Substitutions in a nanobody against a DUF3088 protein

The target is a DUF3088 domain-containing protein from Alphaproteobacteria: MNATQDRLFLLKQGFESPDYPGQRFFCWHCALLDGLLLTYPELTRKLSVERIEWSGPRKKIIALVGENNQSLPLLLLPQGETSVHQTGVFDGRSFISDKDAILQLLAERHGFPRLFPG

The starting nanobody, numbered sequentially along its chain: QVQLVESGGGLVQAGGSLRLSCAASGSISSILFAGWYRQAPGKQRELVAAIDSDGSTNYADSVKGRFTISRDNAKNTVYLQMNSLKPGDTAVYYCNLILKLSSRRGRYWGQGTQVTVSS

Folding the sequences together gives this model.
Amino acid sequence: MNATQDRLFLLKQGFESPDYPGQRFFCWHCALLDGLLLTYPELTRKLSVERIEWSGPRKKIIALVGENNQSLPLLLLPQGETSVHQTGVFDGRSFISDKDAILQLLAERHGFPRLFPG
Amino acid sequence: QVQLVESGGGLVQAGGSLRLSCAASGSISSILFAGWYRQAPGKQRELVAAIDSDGSTNYADSVKGRFTISRDNAKNTVYLQMNSLKPGDTAVYYCNLILKLSSRRGRYWGQGTQVTVSS
Repeated sequence: MNATQDRLFLLKQGFESPDYPGQRFFCWHCALLDGLLLTYPELTRKLSVERIEWSGPRKKIIALVGENNQSLPLLLLPQGETSVHQTGVFDGRSFISDKDAILQLLAERHGFPRLFPG
Repeated sequence: QVQLVESGGGLVQAGGSLRLSCAASGSISSILFAGWYRQAPGKQRELVAAIDSDGSTNYADSVKGRFTISRDNAKNTVYLQMNSLKPGDTAVYYCNLILKLSSRRGRYWGQGTQVTVSS
């Protein structure tokens, strides 16, 4: 349990949808973040990463940030911490549900490279 | 074009009250997130209070019980009621809104309003 770490939740890649039987998909926002994590494993020392199944309802996510905030990627800040990049709050906890805002937080708090402008 | 207008700051004696307002102008469908942040000289900007679209709120420990965030969706305005003010509350206060426009959303910052609490 890493209650003192930023917690990054990513969609597990290679998921299937009932609307497209037999086909496998990926989420490009989550795949981008997976690429950074793979490239800079040394920068994940204070970052907890968990992969979430595509299918709903996403009970763990709902319990953390509410029914209306189930989208991934999601970054949950430790209890009592905040960020200028946060996009929401649920039950006293701050979170970021925007890929670009997550990238900014990763650069500032964890030392990941910044997105190249352009 | 969206603009945020902050008002309500100023000089107040310790123990006093102020009400900050942040009004968003433009073609706005809704407020998705609102936060009041503050920055004192030499310090990093910190969240003071936030309210989400479902009404969930969060407050910095240093202001709990003294500050209240609220919003008026009809007026696209967010408020920070600040009671029992202390000299340590002296800072520039910024509103930050995530707004839903017609087909997109955006994050907007106010220009900042000075709050000075004298002992």

Every structure and outcome here comes from computational prediction, with no laboratory measurement behind it.

1. The binder's Ser56, in CDR2, rests against target Val89. True or false: changing serine 56 to tryptophan would cost the binder some predicted binding? True, a great deal, and the starting sequence remains the working design. The mutant cannot be placed reliably on the target, perhaps because the large indole ring has no room beside the strand carrying Val89.

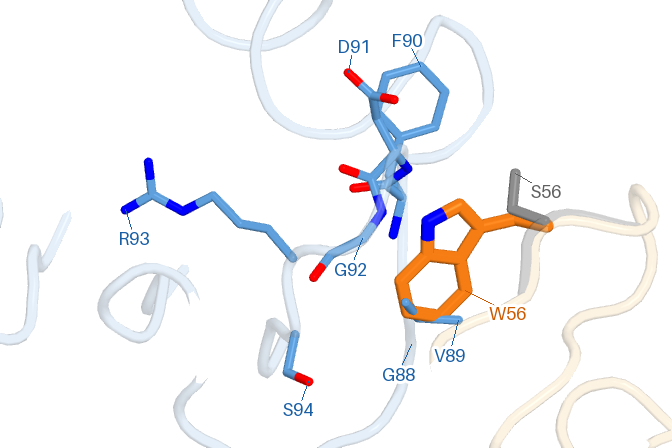
Serine 56 to tryptophan, overlaid on the earlier pose near target Val89 to Gly92, with the old side chain gray, the new one orange and target residues blue. In every panel, a dashed line is a polar contact in that particular model; the description keeps to bonds found in a majority of the models.

2. The binder's Phe33, in CDR1, lies across target Gln86, Thr87 and Gly88, while Thr57 in CDR2 only grazes target Val89 and Gly92. Do phenylalanine 33 to serine and threonine 57 to valine undermine the working design? Yes, predicted binding falls sharply, with no dependable pose. Losing the ring's broad contact is a plausible cause, though the two substitutions cannot be separated.

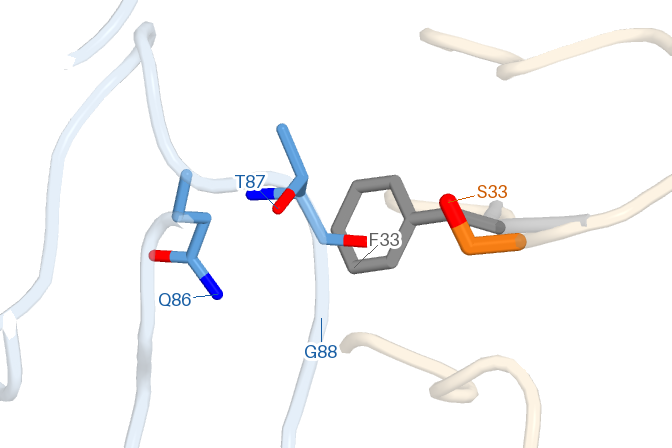
Phenylalanine 33 to serine, overlaid on the earlier pose beside target Gln86, Thr87 and Gly88.

3. In CDR2, Asp52 touches target Gly88 and Val89 and hydrogen-bonds to the Val89 backbone. Asn96, in CDR3, has no stable contact. Does a mutant with aspartate 52 to lysine and asparagine 96 to tryptophan show enhanced predicted affinity? No, it is greatly diminished, and the complex is uncertain. Lysine cannot accept a hydrogen bond as aspartate does, and tryptophan may crowd its surroundings.

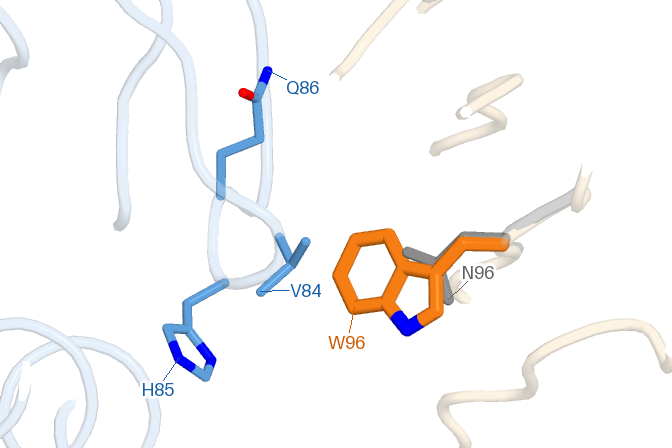
Asparagine 96 to tryptophan, overlaid on the earlier pose near target Val84, His85 and Gln86.

4. Ala50 in CDR2 skims target Val89, and Ile98 in CDR3 meets target Thr87. Does the binder bind better with alanine 50 to glycine and isoleucine 98 to phenylalanine? Yes, it is predicted to bind far better, and this becomes the working design. Gly50 remains peripheral, while Phe98 reaches target Asp98 as well as Thr87. The binder's Phe33 adds target Val89, and its Arg107 trades backbone hydrogen bonds to target His85 and Gln86 for contact with Thr87 and Ala101. The new ring may fill space that isoleucine left open, but this pair alone cannot assign the credit.

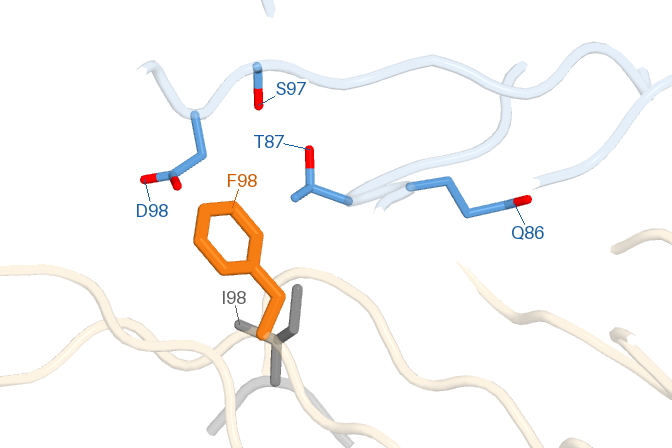
Isoleucine 98 to phenylalanine, with target Gln86, Thr87, Ser97 and Asp98.

5. In this new background, Ser56 still leans on target Val89. How would we characterise the predicted effect of serine 56 to tryptophan now? Strongly unfavourable, again without a credible pose. The same result in both backgrounds suggests that tryptophan suits this position poorly.

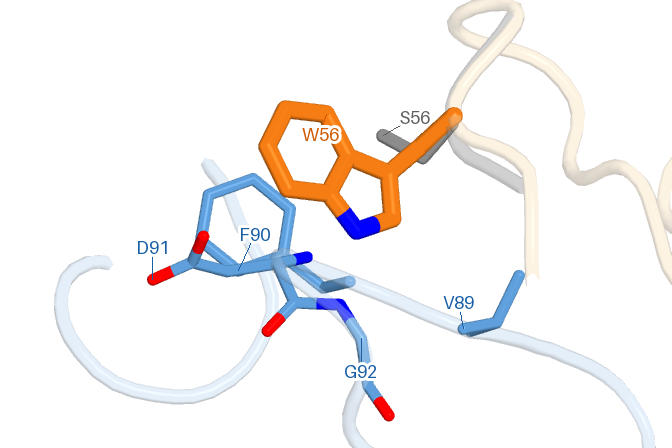
Serine 56 to tryptophan, overlaid on the working design's pose beside target Val89, Phe90, Asp91 and Gly92.

6. Asp52 holds the backbone of target Val89, and Phe98 covers target Thr87 and Asp98. Would aspartate 52 to tyrosine with phenylalanine 98 to glutamine hurt the binder's grip? Yes, it is expected to weaken severely, and no trustworthy arrangement emerges. A compact hydrogen-bond acceptor becomes bulky while an aromatic contact becomes polar and flexible, so either could be responsible.

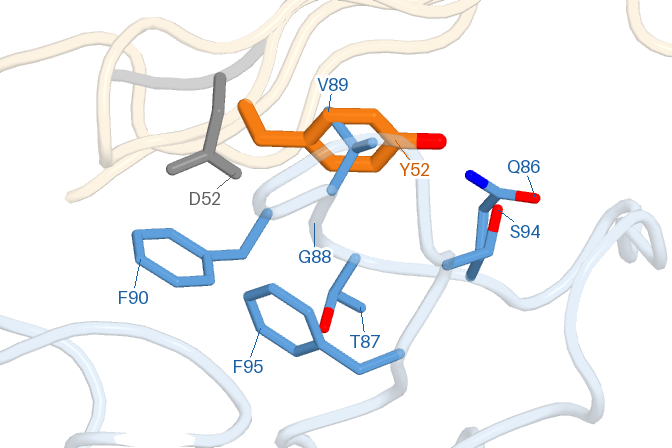
Aspartate 52 to tyrosine, overlaid on the earlier pose near target Gly88, Val89 and Phe90.

7. Ser56 sits against target Val89, and Phe98 against target Thr87 and Asp98. True or false: serine 56 to tyrosine with phenylalanine 98 to methionine would cost predicted binding? True, much is lost, and the binder's placement is unclear. Tyrosine may repeat the difficulty of a large ring at 56, and methionine, though hydrophobic, lacks phenylalanine's flat face.

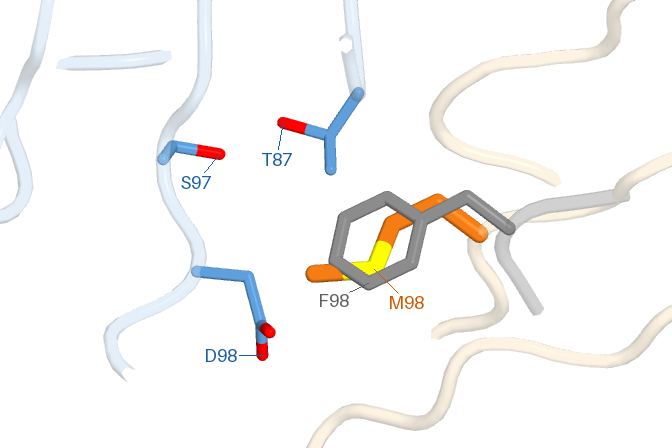
Phenylalanine 98 to methionine, with target Thr87, Ser97 and Asp98.

8. The binder's Phe33 now spans target Gln86 through Val89. Does phenylalanine 33 to tyrosine undermine what the working design does well? No, it builds on it: predicted binding improves, and Tyr33 is carried forward. The ring keeps its contacts and gains a hydrogen bond to target Gln86, the likely benefit of the added hydroxyl. The binder's Leu47 also reaches Gln86, although Tyr37 loses its bond to the target Ser83 backbone and Arg107 leaves target His85.

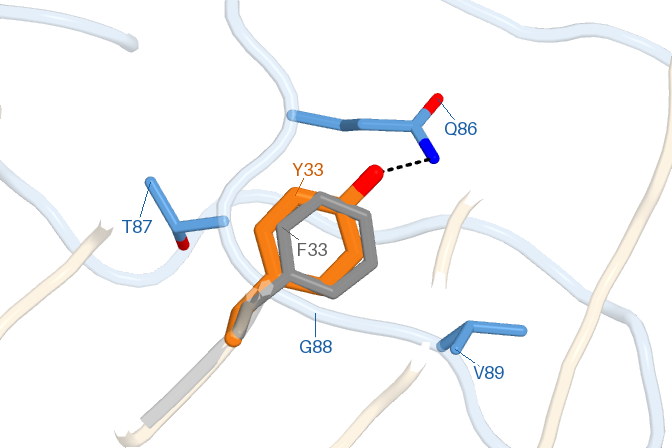
Phenylalanine 33 to tyrosine, with target Gln86, Thr87, Gly88 and Val89.

9. Tyr33 bonds to target Gln86 and covers the adjoining strand, while Gly50 hardly reaches target Val89. Does a mutant with tyrosine 33 to phenylalanine and glycine 50 to serine show enhanced predicted affinity? No, it is much diminished. Phe33 loses Gln86, Ser50 stays marginal, and the binder's Asp52 lets go of target Val89. The drop exceeds what the hydroxyl had gained, so serine probably adds harm, perhaps by disturbing nearby Asp52.

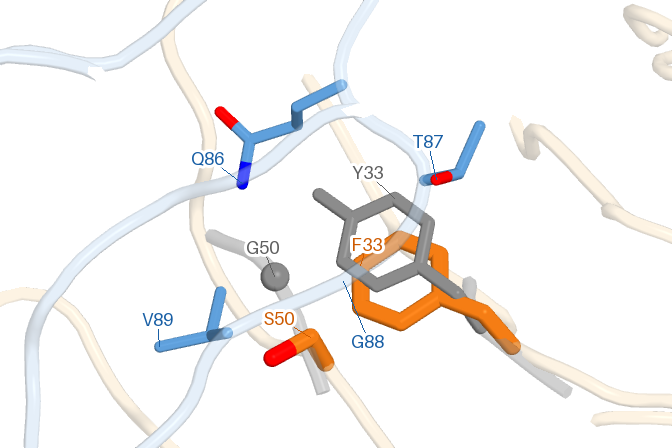
Tyrosine 33 to phenylalanine and glycine 50 to serine, with target Gln86 through Val89.

10. Asp52 both touches target Val89 and bonds to its backbone. Does the binder bind better with aspartate 52 to asparagine? No, it is predicted to bind worse. Asn52 keeps both interactions, so its own contacts do not explain the decline, though the negative charge may matter. Elsewhere, the binder's Leu47 leaves target Gln86, Ser56 leaves target Val89, and Asn58 loses a bond to the target Gly92 backbone.

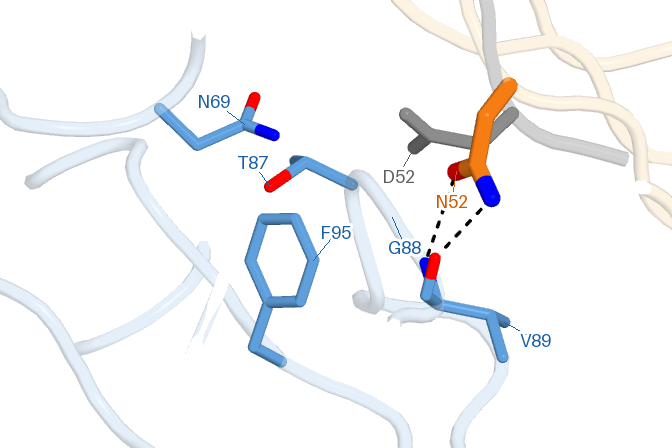
Aspartate 52 to asparagine, with target Asn69, Gly88, Val89 and Phe95.

11. Gly50 makes only glancing contact with target Val89. What is the predicted effect of glycine 50 to alanine? Neutral: binding is about the same, and the working design keeps glycine. Ala50 brushes target Gln86 and Val89, and Tyr37 regains its bond to target Ser83. The peripheral contacts lost in mutant 10 go here too, without evident cost. Since restoring alanine matters so little, Phe98 probably supplied the gain in mutant 4.

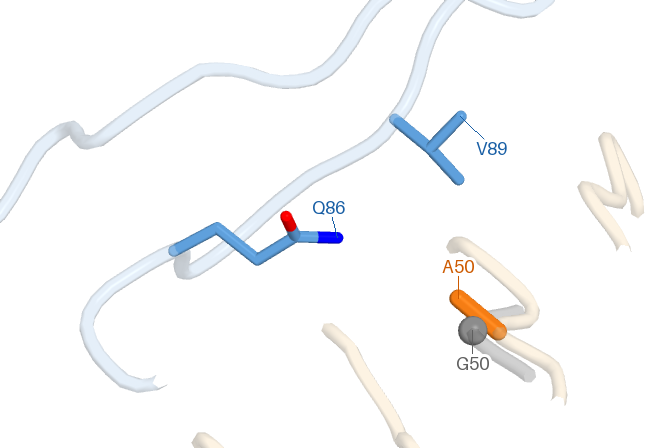
Glycine 50 to alanine, with target Gln86 and Val89.

12. Tyr33 stretches over target Gln86 to Val89, with Gly50 at the margin of Val89. Would tyrosine 33 to valine and glycine 50 to valine hurt the grip? Yes, the prediction is far weaker binding and an unresolved pose. Valine offers neither ring nor hydroxyl at 33, and its branching may be too much at 50.

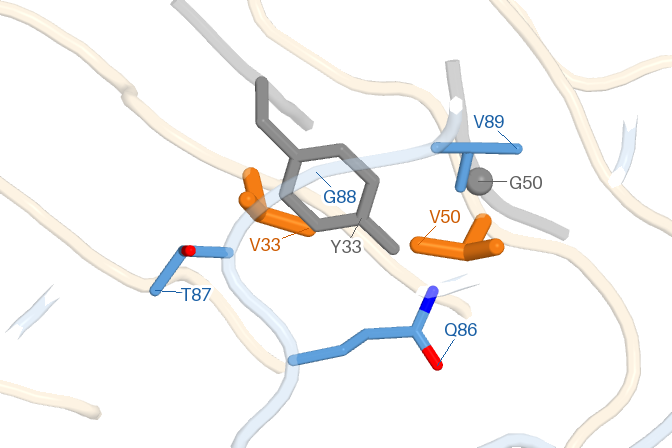
Tyrosine 33 to valine and glycine 50 to valine, with target Gln86 through Val89.

13. Tyr33 hydrogen-bonds to target Gln86, and the binder's Asn96 lightly touches target Val84 and Gln86. True or false: tyrosine 33 to lysine with asparagine 96 to glutamine would cost predicted binding? True, heavily, with no convincing complex. A flexible, charged chain seems a poor replacement for a ring lying on a strand, though glutamine's share is unknown.

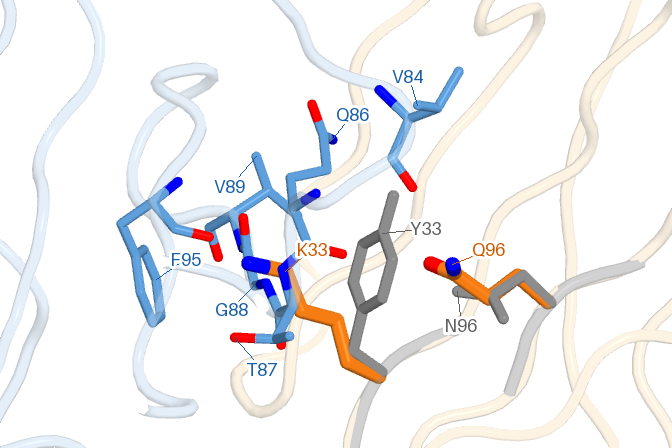
Tyrosine 33 to lysine and asparagine 96 to glutamine, overlaid on the earlier pose near target Val84 and Gln86 through Val89.

14. In CDR2, Ile51 just reaches target Val89, and Asp54 just reaches target Phe90. Do isoleucine 51 to leucine and aspartate 54 to tyrosine undermine the working design? Yes, predicted binding is far worse. Leu51 remains marginal, but Tyr54 touches and hydrogen-bonds to target Asn68, and Ser56 gains target Phe90 and a bond to the Asp91 backbone. Arg107 loses target Asp98, yet the contacts hardly explain so large a fall. Extra contacts need not make a better design.

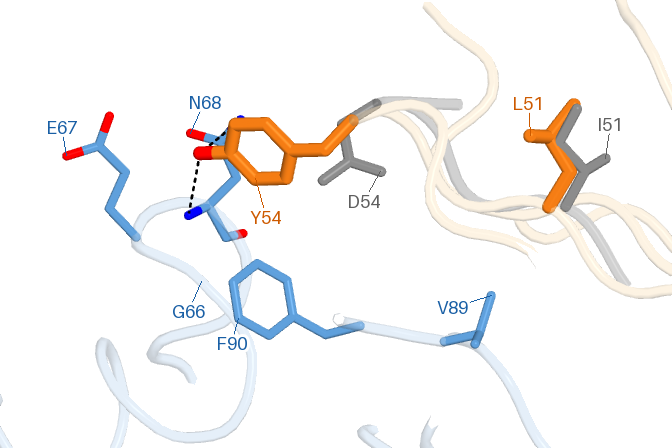
Isoleucine 51 to leucine and aspartate 54 to tyrosine, with target Asn68, Val89 and Phe90.

15. Tyr33 bonds to target Gln86, while Arg107 in CDR3 lies along target Thr87, Asp98 and Ala101 and hydrogen-bonds to Gln104. Does a mutant with tyrosine 33 to phenylalanine and arginine 107 to alanine show enhanced predicted affinity? No, it falls steeply, and the pose becomes doubtful. Phe33 supported a well-defined complex earlier, so losing arginine's long reach to the target helix probably contributes much of the damage.

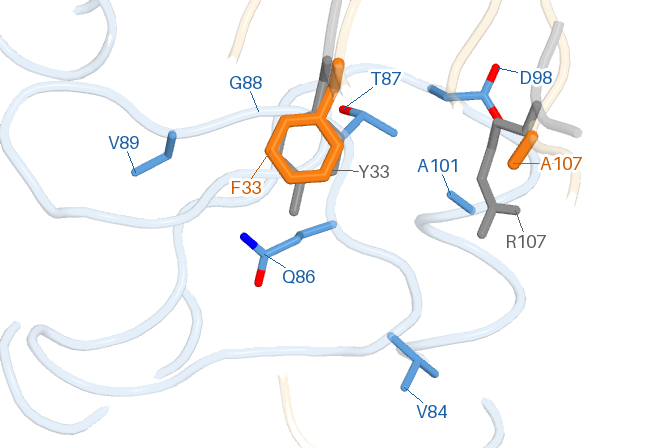
Tyrosine 33 to phenylalanine and arginine 107 to alanine, with target Gln86, Thr87, Asp98 and Ala101.

16. Tyr33 and Arg107 anchor to target Gln86 and Gln104 respectively. Does the binder bind better with tyrosine 33 to glutamine and arginine 107 to threonine? No, far worse in the prediction, which settles on no clear pose. Both replacements can form hydrogen bonds, but polarity alone seems unable to replace the ring's surface and the arginine's length.

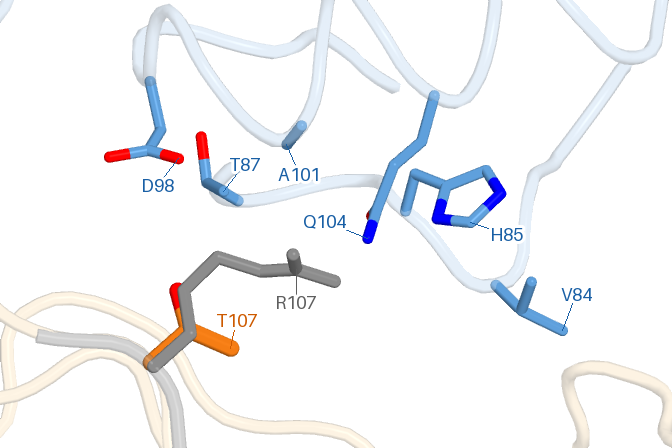
Arginine 107 to threonine, overlaid on the earlier pose near target Thr87, Asp98, Ala101 and Gln104.

17. Gly50 skirts target Val89. Asn58, also in CDR2, touches target Val89 and Gly92 and hydrogen-bonds to Ser94 and the Gly92 backbone. How would we characterise glycine 50 to alanine with asparagine 58 to leucine? Favourable: predicted binding improves, and both substitutions enter the working design. Leu58 gives up the hydrogen bonds but stays against Val89 and Gly92, while Ala50 again grazes target Gln86 and Val89. Alanine alone was neutral, so leucine probably earns the gain as a better hydrophobic partner for the valine.

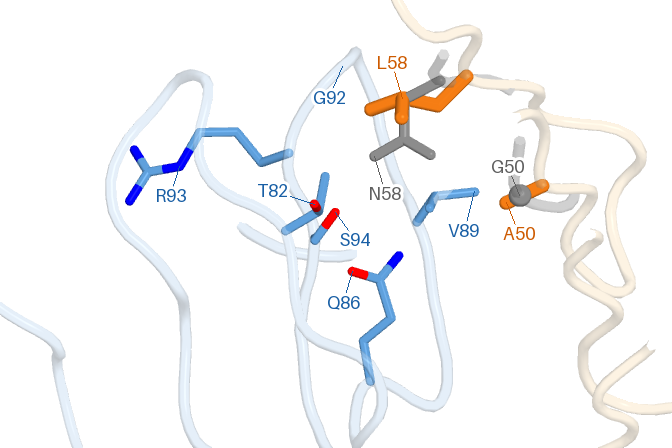
Asparagine 58 to leucine and glycine 50 to alanine, with target Gln86, Val89, Gly92 and Ser94.

18. Tyr33 covers target Gln86 to Gly88 and bonds to Gln86, while Arg105 in CDR3 makes only faint contact with target Ser71 and Ser97. Would tyrosine 33 to threonine with arginine 105 to phenylalanine hurt the grip? Yes, it is predicted to weaken greatly, leaving no reliable pose. Threonine has a hydroxyl but probably too little reach and surface, and the effect of Phe105 cannot be separated.

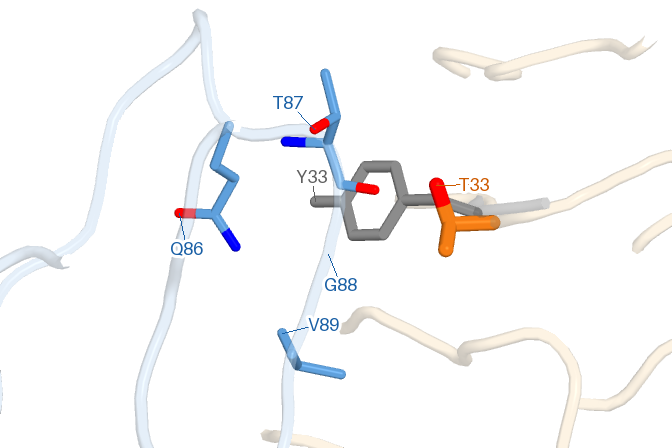
Tyrosine 33 to threonine, overlaid on the earlier pose beside target Gln86 through Val89.

The best design overall is mutant 17, with a confidently modelled interface and far better predicted binding than the start. It carries Tyr33, Leu58 and Phe98, with position 50 back at its original alanine.

Its sequence is: QVQLVESGGGLVQAGGSLRLSCAASGSISSILYAGWYRQAPGKQRELVAAIDSDGSTLYADSVKGRFTISRDNAKNTVYLQMNSLKPGDTAVYYCNLFLKLSSRRGRYWGQGTQVTVSS

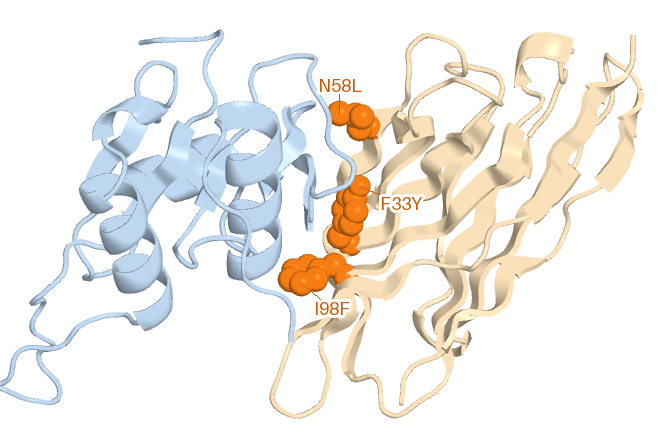
The final complex, with the target pale blue, the binder pale orange and the side chains that differ from the start as orange spheres.

So what does this target want from a binder? The predictions favour aromatic rings over the stretch where its loop runs into a strand: tyrosine at binder position 33, covering target Gln86 to Gly88 and bonding to Gln86, and phenylalanine at 98, against target Thr87 and Asp98. Around target Val89, they favour aspartate at 52 for the backbone hydrogen bond and hydrophobic leucine at 58. Arginine at 107 extends the interface to the helix bearing target Ala101 and Gln104. The binder's framework residues Tyr37, Arg45, Leu47 and Trp109 hold the target loop from Thr82 to Val84, though none was varied.

The predictions argue against tryptophan at 56, asparagine at 52 and, more tentatively, anything larger than alanine at 50. They also disfavour removing the rings at 33 and 98 or shortening Arg107, though that evidence comes from paired substitutions.